Mutating a nanobody against a bacterial toxin 47 domain

The target is a bacterial toxin 47 domain-containing protein from Gammaproteobacteria.

Target sequence: MYLSENSNSKIDGVINETLSGKKNFTSSTTLTSDEALAAGLKFLGAGYKEIGKPGSGVYHSADGTKEFRIDSGSIGGAHAPGVPHVHFGVKNPETGKYISNNHVPYED

Starting nanobody, numbered sequentially rather than by an antibody scheme: QVQLQESGGGLVQAGGSLRLSCAASGSIFRKSVTTWYRQAPGKQREWVATMLRSGATAYASSVEGRFTLSRDNAKNTVYLQMNSLKPEDTAVYYCNLLSFRGSYWGQGTQVTVSS

All structures and outcomes here are computed predictions, untested by experiment.

Q: The binder's Leu98, in CDR3, rests against target Leu37, Leu41 and Tyr59. Is Leu98Gly likely to harm binding?

A: Yes, likely very harmful, and no reliable pose emerges. Removing the side chain probably leaves a hydrophobic patch uncovered. The starting nanobody remains the best design so far.

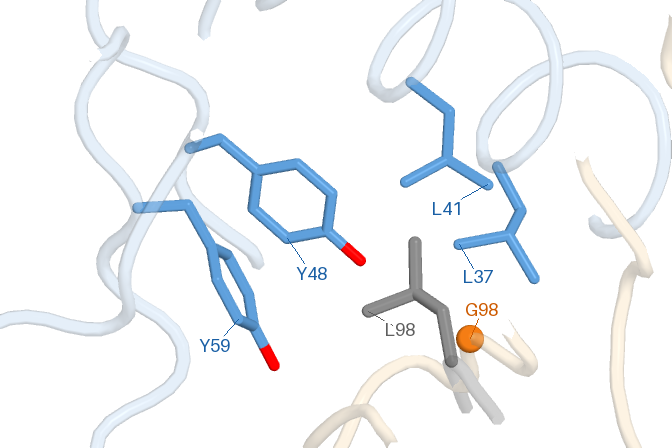
Leu98Gly, with the old side chain in gray, the new residue in orange, and target Leu37, Leu41, Tyr48 and Tyr59 in blue. These views use one predicted model apiece and draw its polar contacts as dashes; a bond that most other predictions lack is treated as absent in the text.

Q: In CDR2, Ser54 hydrogen-bonds to target Asp34 through both backbone and side chain. What does Ser54Thr do to affinity?

A: It lowers predicted affinity and leaves the pose uncertain. Threonine keeps the hydroxyl, but its extra methyl may disturb the hydrogen-bond geometry.

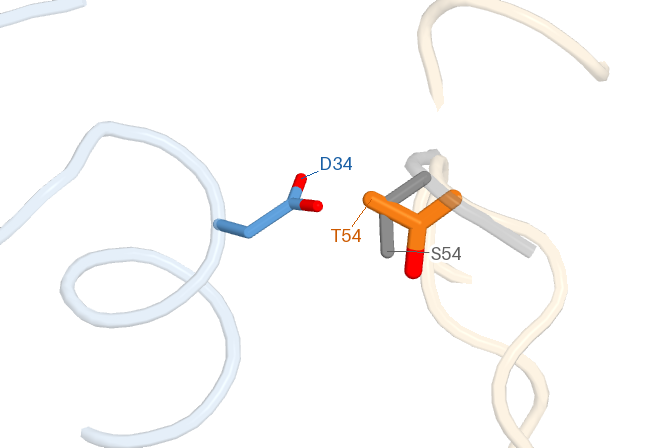
Ser54Thr beside target Asp34.

Q: The binder's Tyr59, in CDR2, has no steady target contact, while Asn96 in CDR3 hydrogen-bonds to target Tyr48. How do Tyr59Leu and Asn96Tyr together affect complex formation?

A: It is predicted to be strongly disfavoured, with no convincing pose. A tyrosine may be too bulky to replace the asparagine, though either mutation could be responsible.

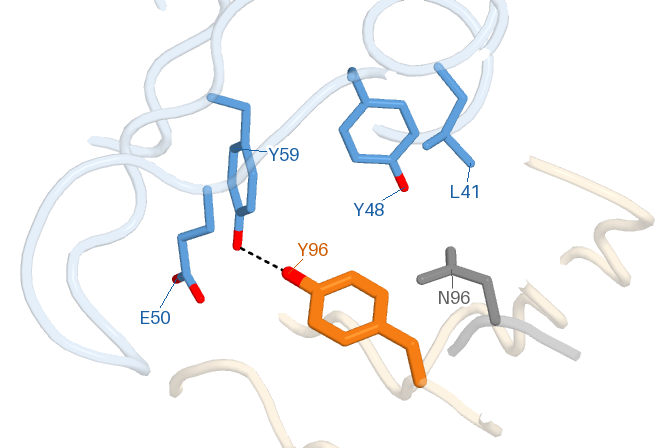
Asn96Tyr near target Leu41, Tyr48, Glu50 and Tyr59.

Q: In CDR3, Ser99 grazes target Leu37, Tyr59 and Ile70, and the binder's Arg101 just reaches target Gly55. Are Ser99Arg and Arg101Thr tolerated together?

A: No, predicted affinity falls sharply, and the binder cannot be placed reliably. Arginine may crowd the hydrophobic surface at position 99, but the two effects cannot be separated.

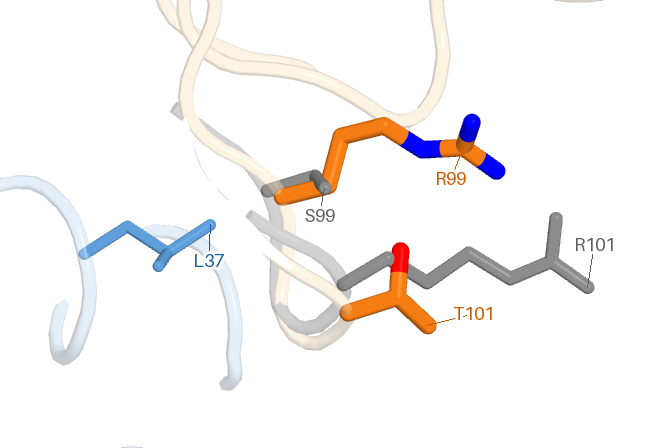
Ser99Arg and Arg101Thr with target Leu37.

Q: Does Leu98Met, replacing the binder leucine that lies against target Leu37, Leu41 and Tyr59, strengthen the hold?

A: No, modelled binding weakens and the pose is unclear. Methionine is also hydrophobic, but its flexible chain may cost more to fix in place.

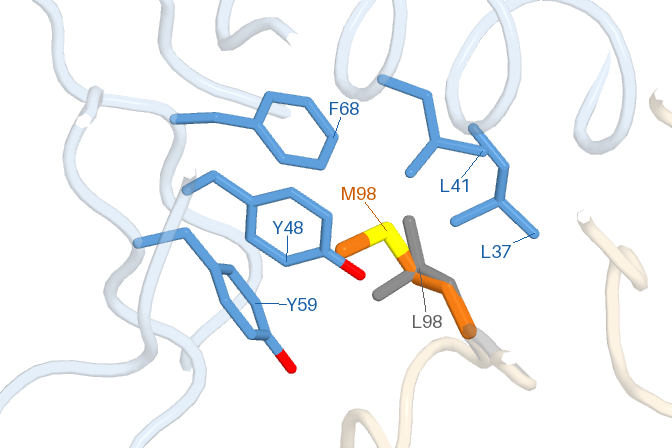
Leu98Met among target Leu37, Leu41, Tyr48, Tyr59 and Phe68.

Q: In CDR3, Phe100 contacts target Ser33, Leu37, Ile70 and Tyr106, while the binder's Gly102 brushes target Tyr59. After Phe100Trp and Gly102Ser, how well does the nanobody bind?

A: Probably less well, and without a dependable pose. The larger ring may fit poorly, or the loop may need glycine's flexibility.

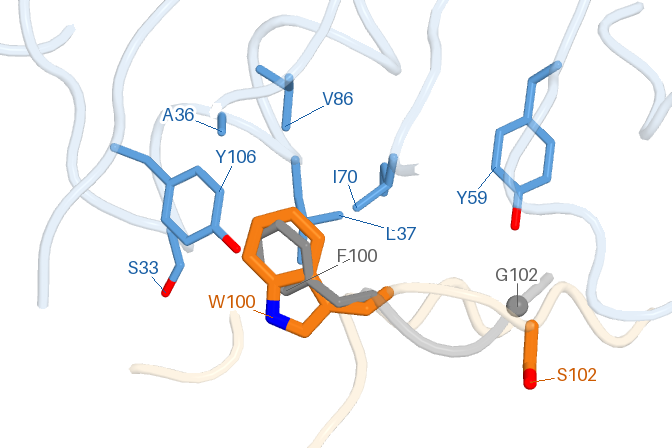
Phe100Trp and Gly102Ser near target Ser33, Leu37, Tyr59, Ile70 and Tyr106.

Q: Thr57Ala changes a CDR2 residue that skims target Tyr2, and Phe100Arg replaces the ring beside target Leu37, Ile70 and Tyr106. Is this pair likely to be harmful?

A: Yes, likely severely so, and no trustworthy pose is found. A charge in that hydrophobic pocket is a plausible cause, though Thr57Ala may contribute. The starting design still stands.

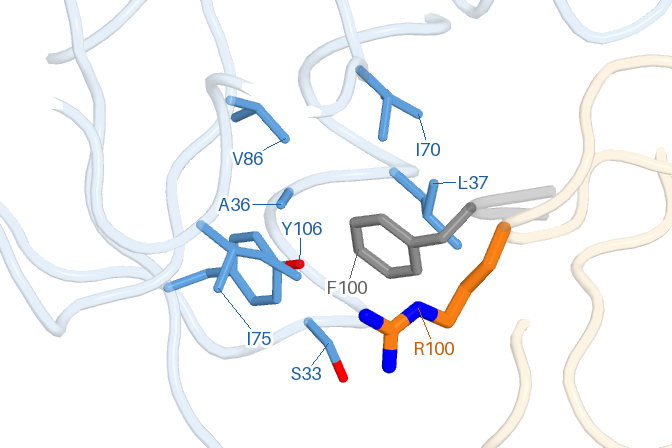
Phe100Arg, laid onto the earlier design's pose, near target Leu37, Ile70, Ile75, Val86 and Tyr106.

Q: Lys31 in CDR1 makes no steady contact. Arg53 in CDR2 hydrogen-bonds to target Ser33, forms a salt bridge with target Asp34 and touches target Leu37. What do Lys31Arg and Arg53Lys do to affinity?

A: They raise predicted affinity, making this variant the best design so far. Lys53 keeps the bond to target Ser33 and a backbone hydrogen bond to Asp34, but loses the salt bridge and the Leu37 contact. The binder's Arg31 finds no steady partner, so the contacts do not explain the gain.

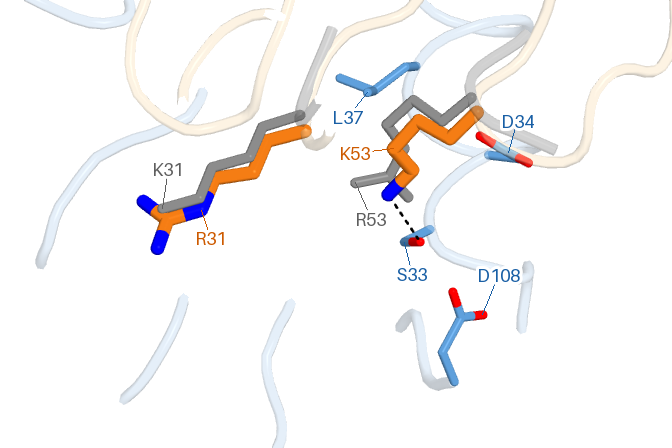
Arg53Lys and Lys31Arg with target Ser33, Asp34, Leu37 and Asp108.

Q: How does Phe100Leu, shrinking the binder side chain that meets target Ser33, Leu37, Ile70 and Tyr106, affect complex formation?

A: It is predicted to be disfavoured. Leucine reaches only target Ile70 and Tyr106, probably underfilling the pocket. The binder also loses packing against target Met1, and a new salt bridge from Lys53 to target Asp34 apparently does not compensate.

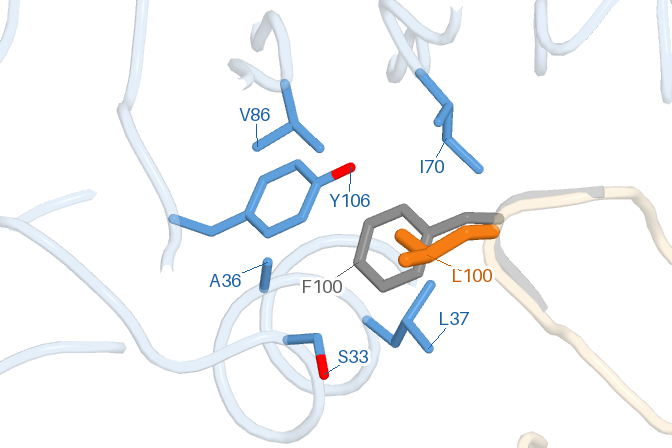
Phe100Leu among target Ser33, Ala36, Leu37, Ile70, Val86 and Tyr106.

Q: The binder's Arg31 has no steady contact, and its Ser99 lightly touches target Leu37 and Ile70. Are Arg31Lys and Ser99Thr tolerated without loss of affinity?

A: No, computed affinity drops. Contacts at both positions are unchanged, although binder Thr50 parts from target Met1. The cause is unclear.

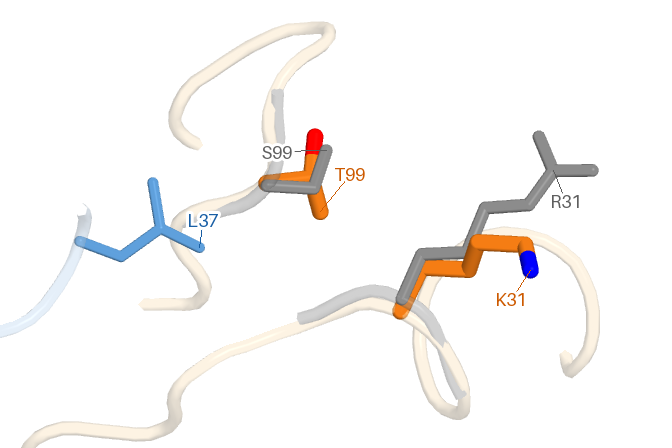
Ser99Thr and Arg31Lys with target Leu37.

Q: Does Leu98Phe, putting a ring where the binder meets target Leu37, Leu41 and Tyr59, strengthen the hold?

A: Yes, predicted binding strengthens, and the mutation is carried forward. Phenylalanine keeps those partners and adds target Tyr48 and Phe68. Fuller packing among aromatic residues probably outweighs a lost backbone hydrogen bond between binder Ser103 and target Tyr59.

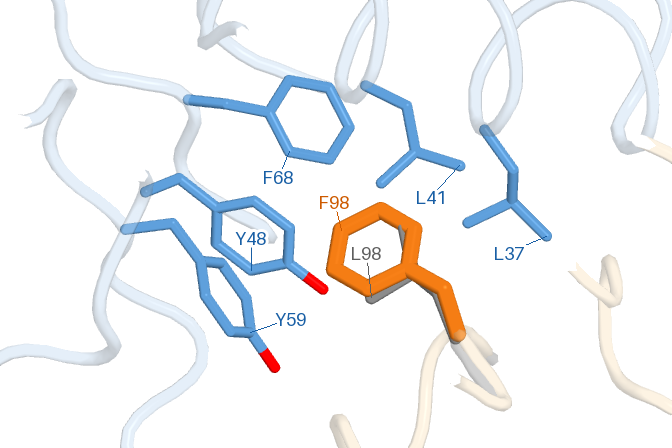
Leu98Phe among target Leu37, Leu41, Tyr48, Tyr59 and Phe68.

Q: In CDR1, Val33 leans on target Leu37. After Val33Ala, how well does the nanobody bind?

A: Probably better, and this becomes the best design so far. Alanine only grazes target Leu37 and Leu41, but binder Leu52 now reaches target Ala38, and binder Lys53 settles against target Ser33 and Leu37. The smaller side chain may let CDR2 sit closer to this helix.

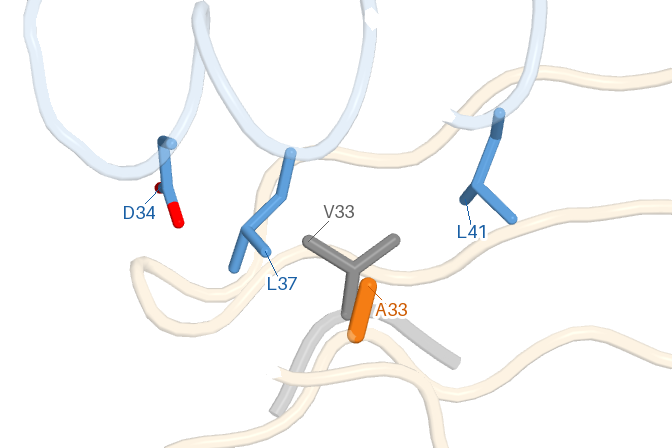
Val33Ala beside target Asp34, Leu37 and Leu41.

Q: The binder's Phe98 now contacts target Leu37, Gly40, Leu41, Leu44, Tyr48, Tyr59 and Phe68. Is the reversal Phe98Leu likely to be harmful?

A: Yes, likely harmful. Leucine misses target Gly40, Leu44 and Phe68, supporting the idea that the ring fills this pocket better.

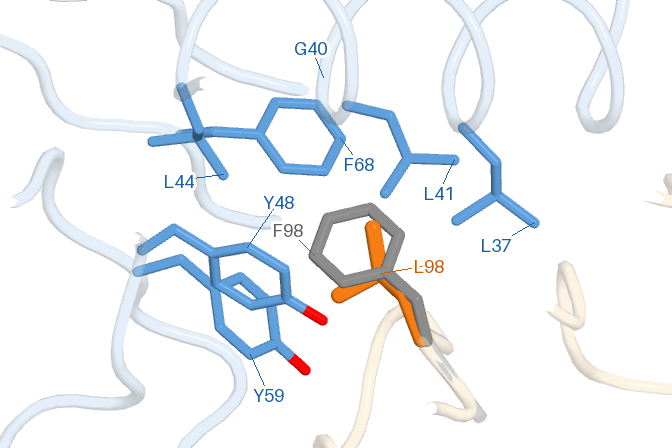
Phe98Leu among target Leu37, Gly40, Leu41, Leu44, Tyr48, Tyr59 and Phe68.

Q: In CDR2, Leu52 sits against target Leu3, Asp34 and Ala38. What does Leu52Ile do to affinity?

A: It greatly lowers predicted affinity. Isoleucine loses target Ala38, and binder Lys53 stops packing against target Ser33. Branching next to the backbone may keep the loop from seating, though the contact changes are modest for such a drop.

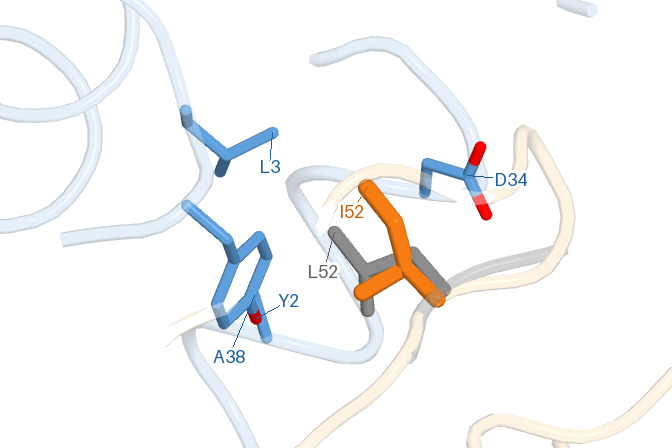
Leu52Ile near target Tyr2, Leu3, Asp34 and Ala38.

Q: The binder's Phe98 spans the pocket between the target's Leu37 helix and its Tyr48, Tyr59 and Phe68. How does Phe98Ile affect complex formation?

A: It is predicted to be strongly disfavoured, despite new CDR2 contacts with target Met1 and Tyr2. Isoleucine retains only target Leu41, Tyr48 and Tyr59, so its shape seems to suit the pocket even less than leucine's.

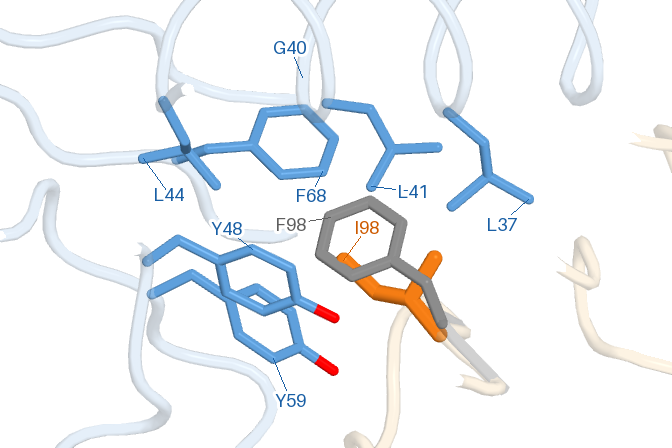
Phe98Ile among target Leu37, Gly40, Leu41, Leu44, Tyr48, Tyr59 and Phe68.

Q: Is Leu52Tyr, enlarging the binder residue that faces target Leu3, Asp34 and Ala38, tolerated?

A: Yes, with predicted affinity about unchanged, so leucine stays. Tyrosine keeps the same partners. New CDR2 contacts with target Met1 and Tyr2 may offset the packing that binder Lys53 loses against target Ser33 and Asp34.

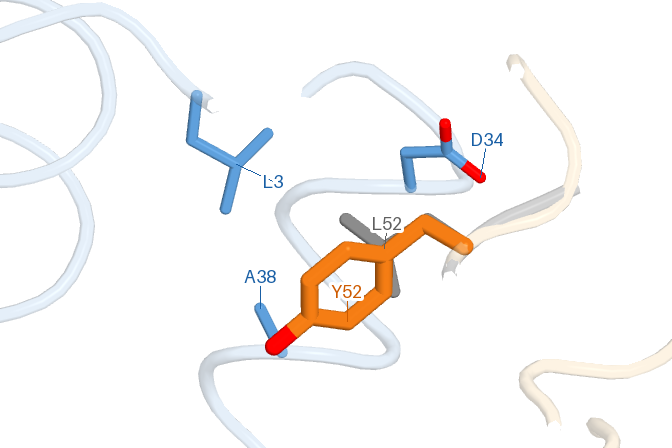
Leu52Tyr beside target Leu3, Asp34 and Ala38.

The best design overall carries Lys31Arg, Val33Ala, Arg53Lys and Leu98Phe. It has a confidently modelled interface and is predicted to bind far better than the starting nanobody.

Final sequence: QVQLQESGGGLVQAGGSLRLSCAASGSIFRRSATTWYRQAPGKQREWVATMLKSGATAYASSVEGRFTLSRDNAKNTVYLQMNSLKPEDTAVYYCNLFSFRGSYWGQGTQVTVSS

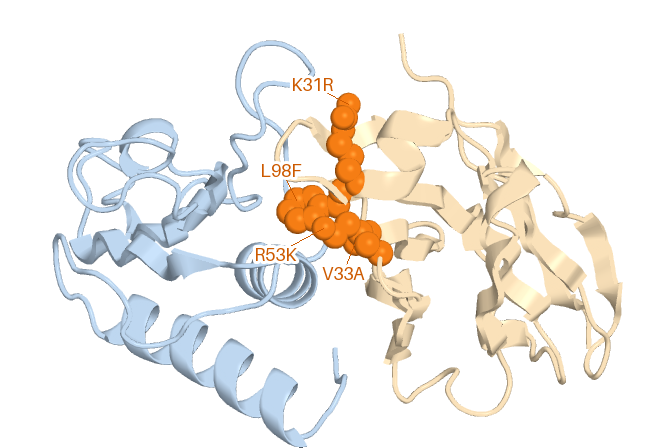
The final complex, with the target pale blue, the binder pale orange and the side chains that differ from the start as orange spheres.

For this target, the predictions favour phenylalanines at binder positions 98 and 100. The first fills the pocket around target Leu41, Tyr59 and Phe68, and the second lies among target Leu37, Ile70, Val86 and Tyr106. Leucine does worse at both, as do glycine, methionine and isoleucine at 98. Tryptophan and arginine at 100 also look unfavourable, though each came with another mutation. Nearby, the binder's small polar Asn96 and Ser103 hydrogen-bond to target Tyr48.

Along the target helix carrying Asp34, the predictions favour a small alanine at binder position 33, serine over threonine at 54, and leucine or tyrosine over isoleucine at 52. At each of these positions, a side chain that branches next to the backbone is the one to avoid. The binder's Lys53 and Arg31 are favoured as a pair, with their separate contributions unknown.